# Reading a nanobody interface on a YcgN family protein

The surface this nanobody covers consists mostly of loops and short strands near the target's C-terminus, together with a few residues from earlier in the chain. It offers exposed backbone, hydrophobic side chains and several positive charges. The target is a YcgN family cysteine cluster protein from Acetobacteraceae, and the sequence may represent just one domain.

Target: MTFWTQKTLAQLSNTEWESLCDGCGRCCTVRLRRANLRLLTRLGCPLLSPETGQCSDYANRHERMAHCKALNPENVGDWLPRTCAYRLVKEGKPLPEWHHLVCGDRERVHEGYSVRGWVVPMEPGMDPMKHLVGHEEG

Starting nanobody: QVQLVESGGGLVQSGDSLRLSCTASGRKISDLSVGWYRQAPGKRRELVADIDFNDTTNYADSVKGRFTISRDNTKDTVYLQMNSLKPEDTAVYYCNAIEFGTTRPYWGKGTQVTVSS

Here is the predicted structure of the unmutated complex.
């Protein structure tokens, strides 16, 4: 059996914890709350690289971006994207077939499931309400 | 499965106009947020213009006043009208669509635009 079906998030080693992230970049996108909807946008954190789908300054991200939250077993919740591996494991749901722990290929997420290529880093003067790409309830 | 096909690229002179087309199949274009991106050699891919499912449009500062994005839902096609072209507009232009609901991105294969001085 695989560790993510056998352990809670709190029981993971640091190596196991870090391996859960698929690098999709969706948690670093700008999302807005309006009534009971979460509005999804084409915009992302200024540090998010469209070329890689990854943070361009991971080591300093919390000092440079006040809203960048360090993830831990206690704060994982429904504020994360519905496809985030940490959220899925906490909710007792399977990892997607394109997740690298399932398929063995870290590039599969970038074939239609990540922000790579299309995300636009936020700049002063942009209006996120003009860059909507979808919404979710909750 | 959404498929996107770009057309309308080519070689033109500075000051000329071109119209790019992006035709969708597999979904109605009205259910997509569509963006035109471009990438010149050695440069990062950049968003040039986008149009969402409510017809809200945006443009990069470098193309404002020269380019117009529009949508024809009856033809499932998004257009990029490019006027007053400059050598700096030389790039491969890519159509991107984000499917409403799933937020899955889809890409065309791109069309080359070359503007000679």
């Amino acid at each position: 059996m695989t560790f993510w079906t056998q352990k809670t998030l709190a029981q993971l080693s640091n190596t196991e914890w870090e391996s859960l992230c698929d690098g999709c970049g969706r948690c670093c996108t700008v999302r807005l709350r309006r009534a009971n909807l979460r509005l999804l946008t084409r915009l992302g954190c200024p540090l998010l690289s469209p070329e890689t789908g990854q943070c361009s300054d991971y080591a300093n991200r919390h000092e440079r971006m006040a809203h960048c939250k360090a993830l831990n077993p206690e704060n994982v919740g429904d504020w994360l994207p519905r496809t985030c591996a940490y959220r899925l494991v906490k909710e007792g749901k399977p990892l997607p077939e394109w997740h690298h722990l399932v398929c063995g290929d870290r590039e599969r997420v970038h074939e239609g499931y990540s922000v790579r290529g299309w995300v636009v880093p936020m700049e002063p003067g942009m209006d996120p309400m003009k860059h909507l790409v979808g919404h979710e309830e909750g | 499965q959404v498929q996107l096909v770009e057309s309308g690229g080519g070689l033109v002179q500075s000051g000329d106009s071109l119209r790019l087309s992006c035709t969708a199949s597999g979904r109605k274009i009205s259910d997509l947020s569509v963006g035109w991106y471009r990438q010149a050699p050695g440069k990062r891919r950049e968003l040039v213009a986008d149009i969402d499912f409510n017809d809200t449009t945006n443009y990069a500062d470098s193309v404002k006043g020269r380019f117009t994005i529009s949508r024809d839902n009856t033809k499932d096609t998004v257009y990029l009208q490019m006027n007053s072209l400059k050598p700096e507009d030389t790039a491969v232009y890519y159509c991107n669509a984000i499917e409403f609901g799933t937020t899955r991105p889809y890409w065309g294969k791109g069309t080359q635009v070359t503007v000679s001085s």

All structures and outcomes here are computed predictions, with no experimental check. Numbering runs sequentially along each chain and follows no antibody scheme.

At the start, the binder's Tyr37, Asp50 and Asn96 make polar contacts with target Arg42. CDR2 lies along target Lys130 and His131, while CDR3 spans target Trp118, Val133 and Arg26. Each step makes substitutions in the nanobody and compares the result with the running best.

## CDR2 beside target Lys130

Step 1 combines F53I and T56D, and the pair is expected to enhance affinity. Binder Phe53 only grazes target Leu132, Val133 and Gly134, and isoleucine makes no lasting contact, so little is given up. Asp56 rests against target Lys130 as threonine did, but brings a complementary charge. That is a plausible benefit, although neither substitution is tested alone. Both are carried forward.

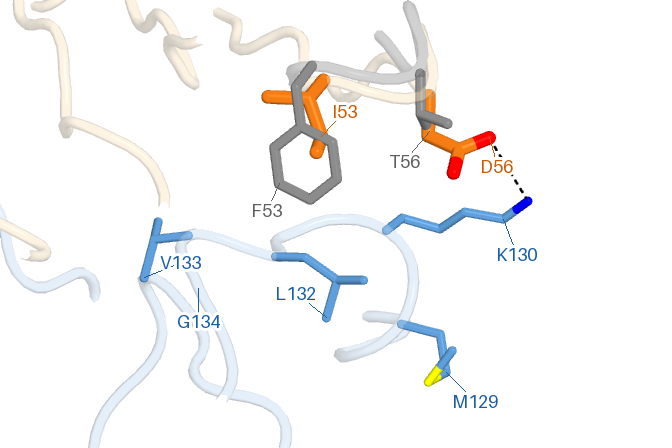
T56D and F53I near target Lys130 and Leu132 to Gly134, with old side chains in gray, new ones in orange and target residues in blue. Only one of the repeated predictions is pictured each time, with dashes for its possible hydrogen bonds; the discussion ignores those that don't recur across predictions.

## CDR3 along the target's loops

With P105S, step 2 is predicted to bind more tightly. Binder Pro105 sits against target Gly112 and Trp118, whereas serine forms a backbone-to-backbone hydrogen bond with Gly112 and also hydrogen bonds to Trp118. Proline has no backbone NH, so restoring that donor may suit this loop. Binder Arg104 gains a hydrogen bond to target Tyr113, while Asp50 loses its salt bridge to target Arg42 and its bond to His131. Ser105 joins the running best.

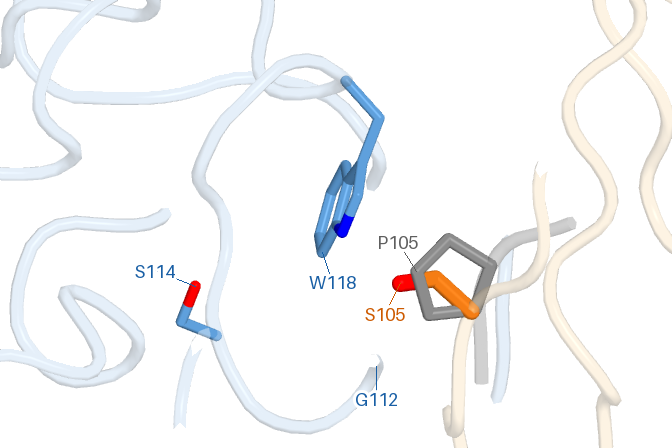
P105S beside target Gly112, Ser114 and Trp118.

Step 3, T103W, ranks lower. Binder Thr103 hydrogen bonds to target Arg26 through both backbone and side chain. Tryptophan keeps the backbone bond and leans on target Arg26, Arg31 and Leu40, but the added surface apparently fails to make up for the missing hydroxyl bond.

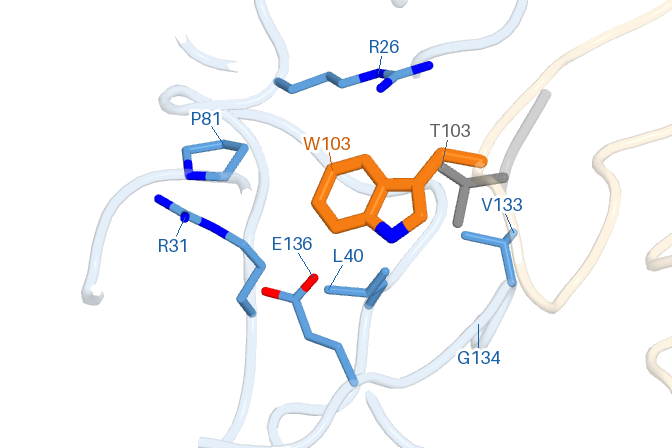
T103W among target residues including Arg26, Arg31 and Leu40.

Step 4 tries T103Y, which is expected to reduce affinity. Tyrosine reaches target Leu40, Trp118 and Val133 and hydrogen bonds to Thr29 and the Thr41 backbone. Like tryptophan, however, it drops the side-chain bond to target Arg26. Both results suggest that a small, well-placed hydroxyl is worth more here than a ring with many neighbors, and Thr103 stays.

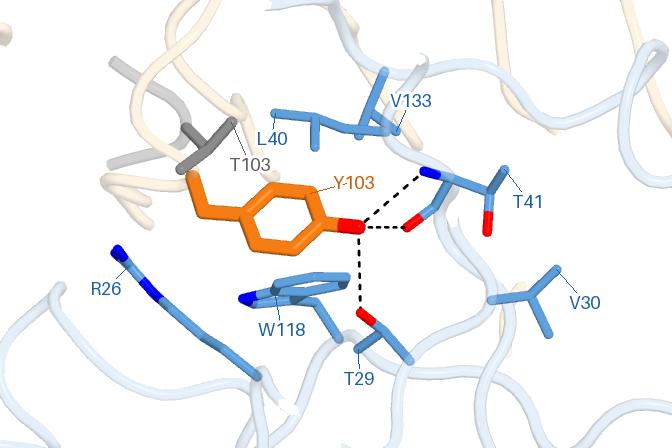
T103Y with target Arg26, Thr29, Leu40, Thr41, Trp118 and Val133.

F100L and S105Y together, in step 5, are expected to hurt. Leucine keeps contact with target Val133 and Gly134 but loses the His135 contact that phenylalanine makes. Tyr105 spreads along the target loop and bonds to the backbone of His110 and Gly112, while serine's bond to Trp118 disappears. Binder Arg104 also loses its bond to target Tyr113. Either substitution could be responsible, and neither is kept.

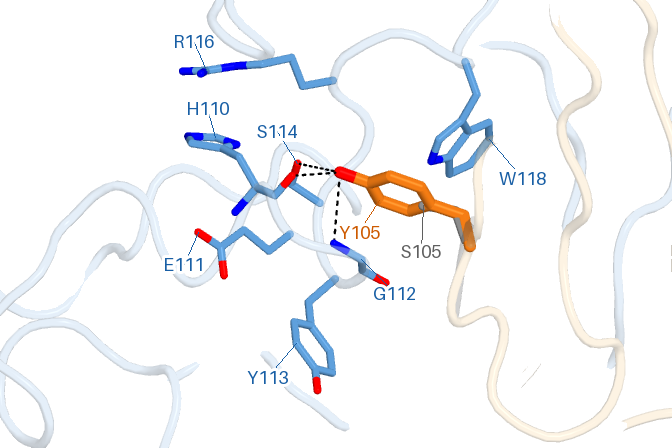
S105Y along target His110 to Ser114, with Arg116 and Trp118.

Step 6 makes S105N alone and is predicted to bind more weakly. Asparagine retains the backbone pairing with target Gly112 and adds bonds to the Gly112 and Ser114 backbone, but no longer hydrogen bonds to Trp118. Elsewhere, binder Asn96 lets go of target Arg42. A side chain larger than serine may nudge CDR3 out of position, which would also fit the tyrosine result.

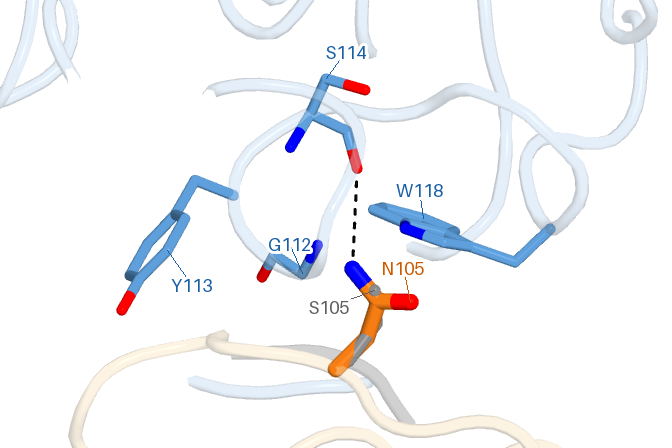
S105N near target Gly112, Tyr113, Ser114 and Trp118.

## CDR1 and its neighbors around target Arg42

In step 7, V34I ranks about the same as the running best. Valine and isoleucine both make only marginal contact with target Arg42. This side chain probably points into the nanobody's own core, where an extra carbon offers the target nothing. Val34 is retained.

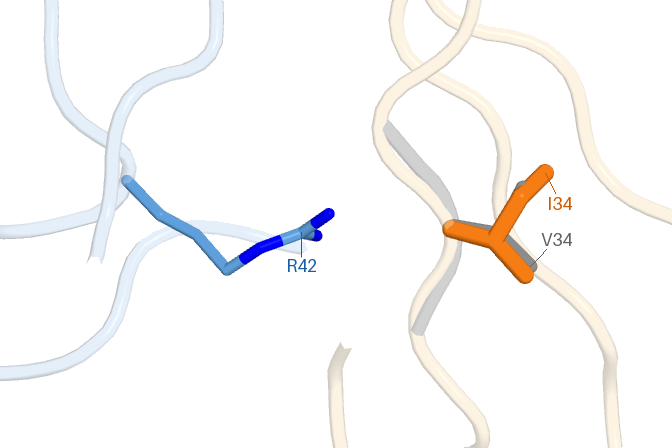
V34I near target Arg42.

Step 8 pairs G35E with D56M and ranks far lower. The model cannot place this variant on the target with confidence, so its contacts are unknown. Binder Gly35 lies close to target Arg42, and glutamate may not fit there despite its attractive charge. Methionine also cannot form the salt bridge that Asp56 can make with target Lys130. The effects cannot be separated, and both substitutions are discarded.

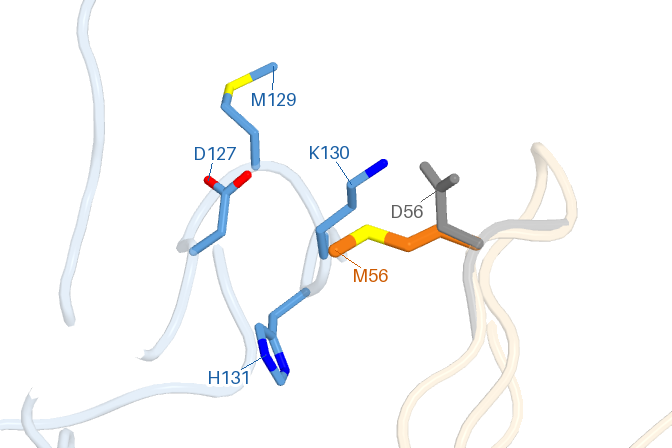
D56M laid onto the earlier design's pose, near target Asp127, Met129, Lys130 and His131.

S33N, in step 9, is expected to reduce affinity. Binder Ser33 hydrogen bonds to the backbone of target Leu132 and, through its own backbone, to Arg42. Asparagine loses both and bonds to the target Val133 backbone instead, while binder Asn58 comes away from target His131. The longer side chain seems to shift the fit along this stretch, so serine stays.

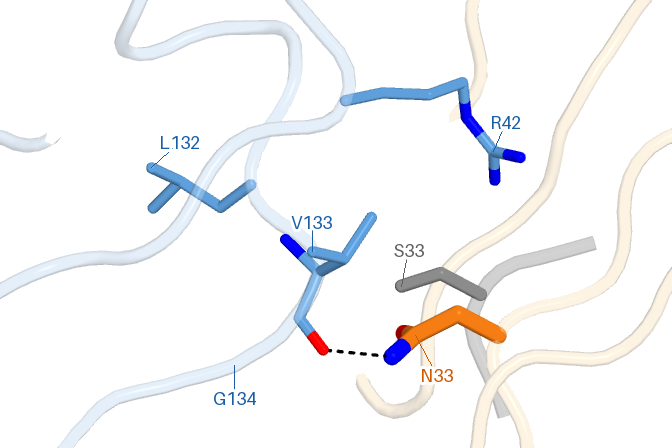
S33N with target Arg42, Leu132, Val133 and Gly134.

## Target Trp118 and the Leu132 backbone

Step 10 introduces I98F and is predicted to bind much more weakly. Binder Ile98 nestles against target Trp118 and Val133. Phenylalanine touches both as well, but also presses on target Arg42. The likely problem is shape, with a wide, rigid ring crowding a spot that suits a branched aliphatic group. It is not kept.

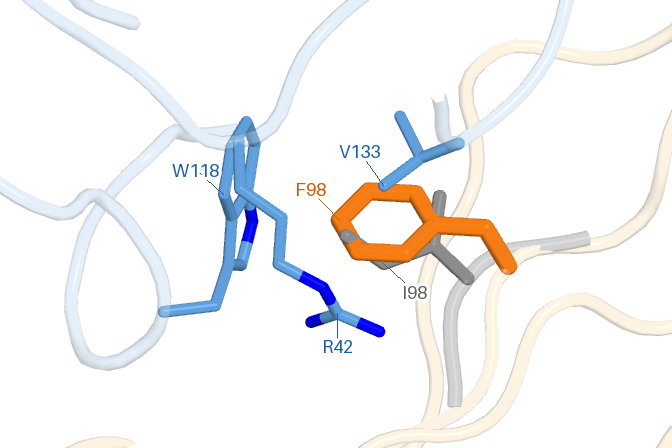
I98F among target Arg42, Trp118 and Val133.

Step 11, D52N, is expected to help. Binder Asp52 only brushes target Met129, Lys130 and Leu132, whereas asparagine hydrogen bonds to the Leu132 backbone. The two are nearly the same size, but an amide can donate to a backbone carbonyl and a carboxylate cannot, which probably explains the gain.

Binder Thr103 also picks up contact with target Leu40. The Ser33 backbone bond to target Arg42 disappears, as it does in several lower-ranked variants, so its loss alone is a poor explanation for those results. Asn52 is carried forward.

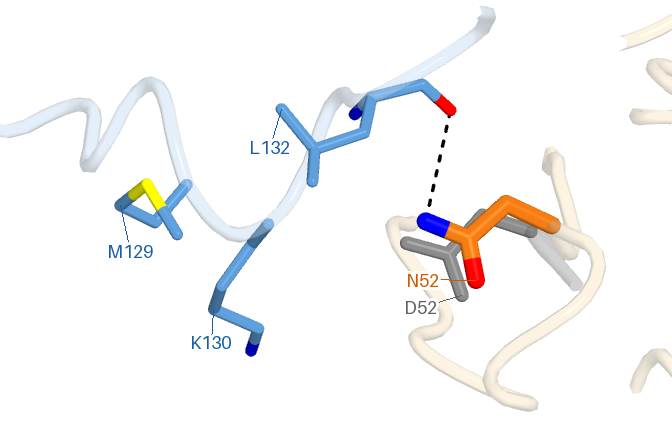
D52N beside target Met129, Lys130 and Leu132.

For step 12 the substitution is N96F, which ranks far lower. Binder Asn96 hydrogen bonds to target Arg42, and phenylalanine trades that for contact with Trp118. Although binder Asp50 regains its salt bridge to Arg42, Ser33 and Phe100 lose their contacts with target Leu132. A bulky nonpolar group appears to fit poorly in this polar cluster, and Asn96 stays.

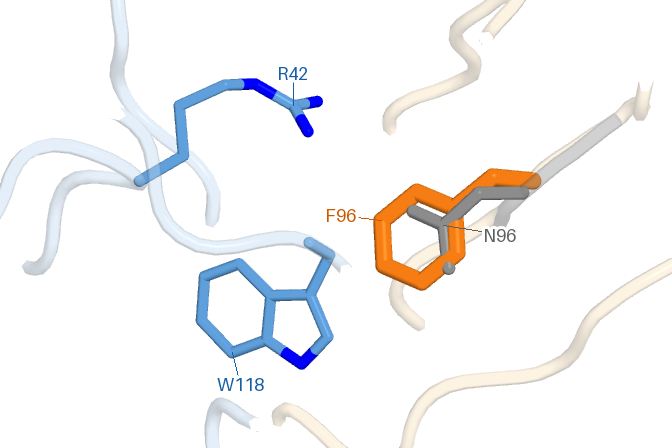
N96F with target Arg42 and Trp118.

I98K, in step 13, is expected to hurt a great deal. Lysine's carbon chain still lies against target Trp118 and Val133, but it brings a positive charge into a hydrophobic spot near Arg42. Binder Ser33 and Asn58 lose their bonds to target Leu132 and His131, respectively. Taken with the phenylalanine result, this suggests that the position needs both compact shape and nonpolar character, so Ile98 remains.

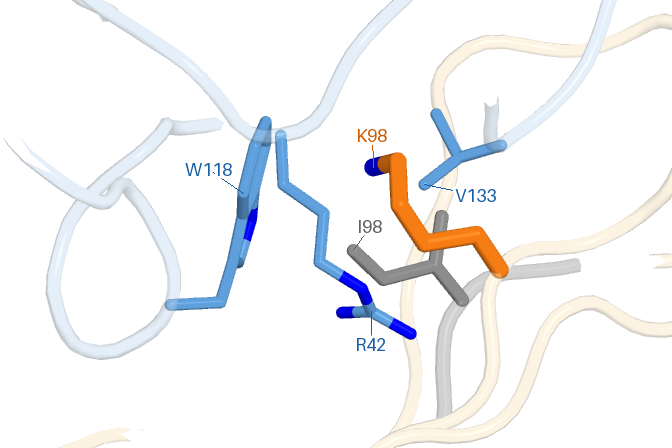
I98K among target Arg42, Trp118 and Val133.

## Target Tyr113 and the Arg42 region

Step 14 combines N96I with R104H and is predicted to bind more weakly. Isoleucine gives up the bond to target Arg42 and scarcely reaches Gly117 or Trp118. His104 stays against target Gly112 and Tyr113, but bonds to the Gly112 backbone in place of Tyr113. Binder Trp107 also loses contact with target Trp118 and gains Arg116. Losing the Arg42 bond echoes N96F, though histidine may share the blame. Neither is kept.

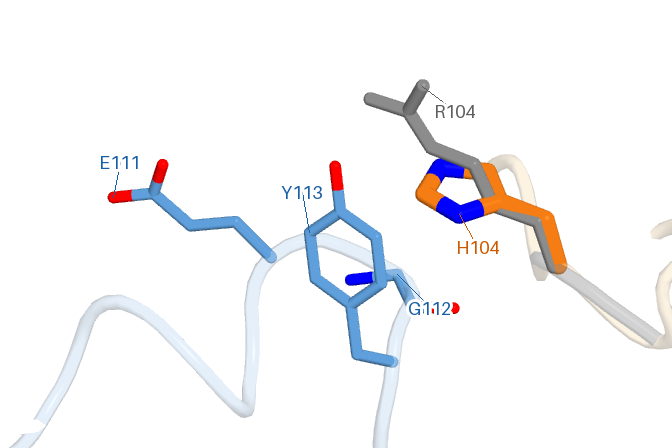
R104H beside target Glu111, Gly112 and Tyr113.

R104K, in step 15, is expected to leave affinity essentially unchanged. Lysine reproduces arginine's contacts with target Gly112 and Tyr113, including the Tyr113 hydrogen bond. Either long, basic side chain seems adequate, and the running best keeps Arg104.

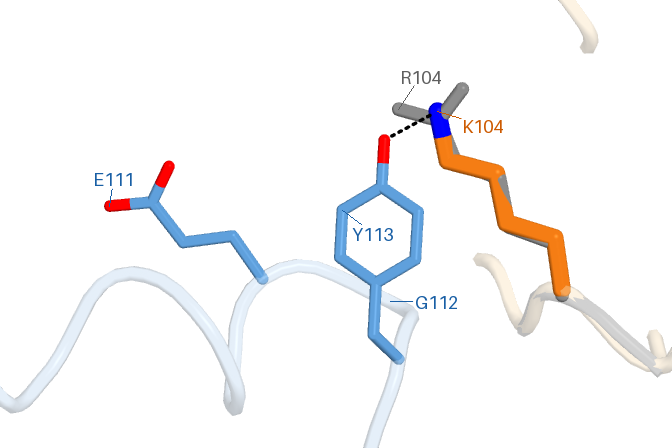
R104K beside target Glu111, Gly112 and Tyr113.

Step 16 makes G35F and N52S, and the pair ranks far lower. No reliable binding pose emerges. Serine may be too short to preserve the bond from binder Asn52 to the target Leu132 backbone, and phenylalanine adds bulk near target Arg42. Both variants that replace Gly35 lose a dependable pose, which points to limited room there, although each carries another substitution. Neither change is adopted.

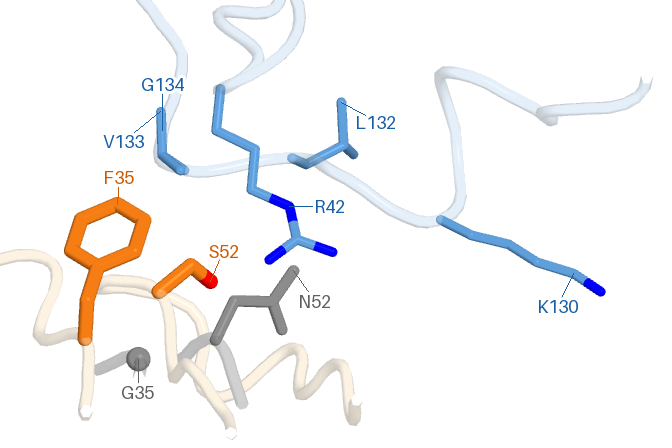
G35F and N52S with target Arg42, Lys130 and Leu132 to Gly134.

## What the predictions favor on this target

The best design overall comes from step 11 and carries D52N, F53I, T56D and P105S. It ranks far higher than the starting nanobody, and its interface is predicted with confidence.

Final nanobody: QVQLVESGGGLVQSGDSLRLSCTASGRKISDLSVGWYRQAPGKRRELVADININDDTNYADSVKGRFTISRDNTKDTVYLQMNSLKPEDTAVYYCNAIEFGTTRSYWGKGTQVTVSS

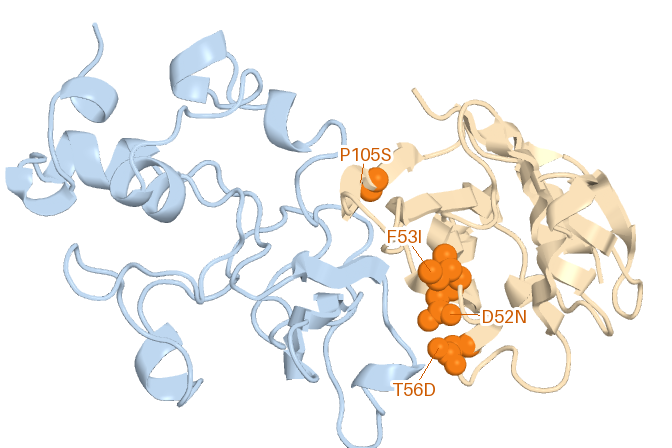
The whole final complex, with the target in pale blue, the binder in pale orange and side chains that differ from the start as orange spheres.

The predictions favor a closely fitted center. Target Arg42 takes hydrogen bonds from binder Tyr37 and Asn96, with Asp50 alongside and Gly35 apparently leaving space. Target Trp118 and Val133 suit the compact, nonpolar Ile98. The framework contributes too, though no step varies these residues: binder Tyr37 and Trp107 rest on target Trp118, Leu47 meets Val120, and Arg44 forms a salt bridge with Glu51.

Around that center, small polar groups are favored. Binder Ser33 and Asn52 bond to the target Leu132 backbone, Asn58 engages Lys130 and His131, and Thr103 holds Arg26. Position 105 does best with serine, whose backbone pairs with target Gly112, and position 104 accepts arginine or lysine against Tyr113. The acidic Asp56 beside target Lys130 and the aromatic Phe100 over Leu132 to His135 are reasonable to keep, though neither is tested in isolation.

The models argue against aromatic rings at binder positions 96, 98 and 103, a positive charge at 98, and enlarging Ser33, Ser105 or probably Gly35. On this surface, extra contacts from a bigger side chain repeatedly come with a lower rank, while the favored designs use modest side chains that meet the target's exposed backbone.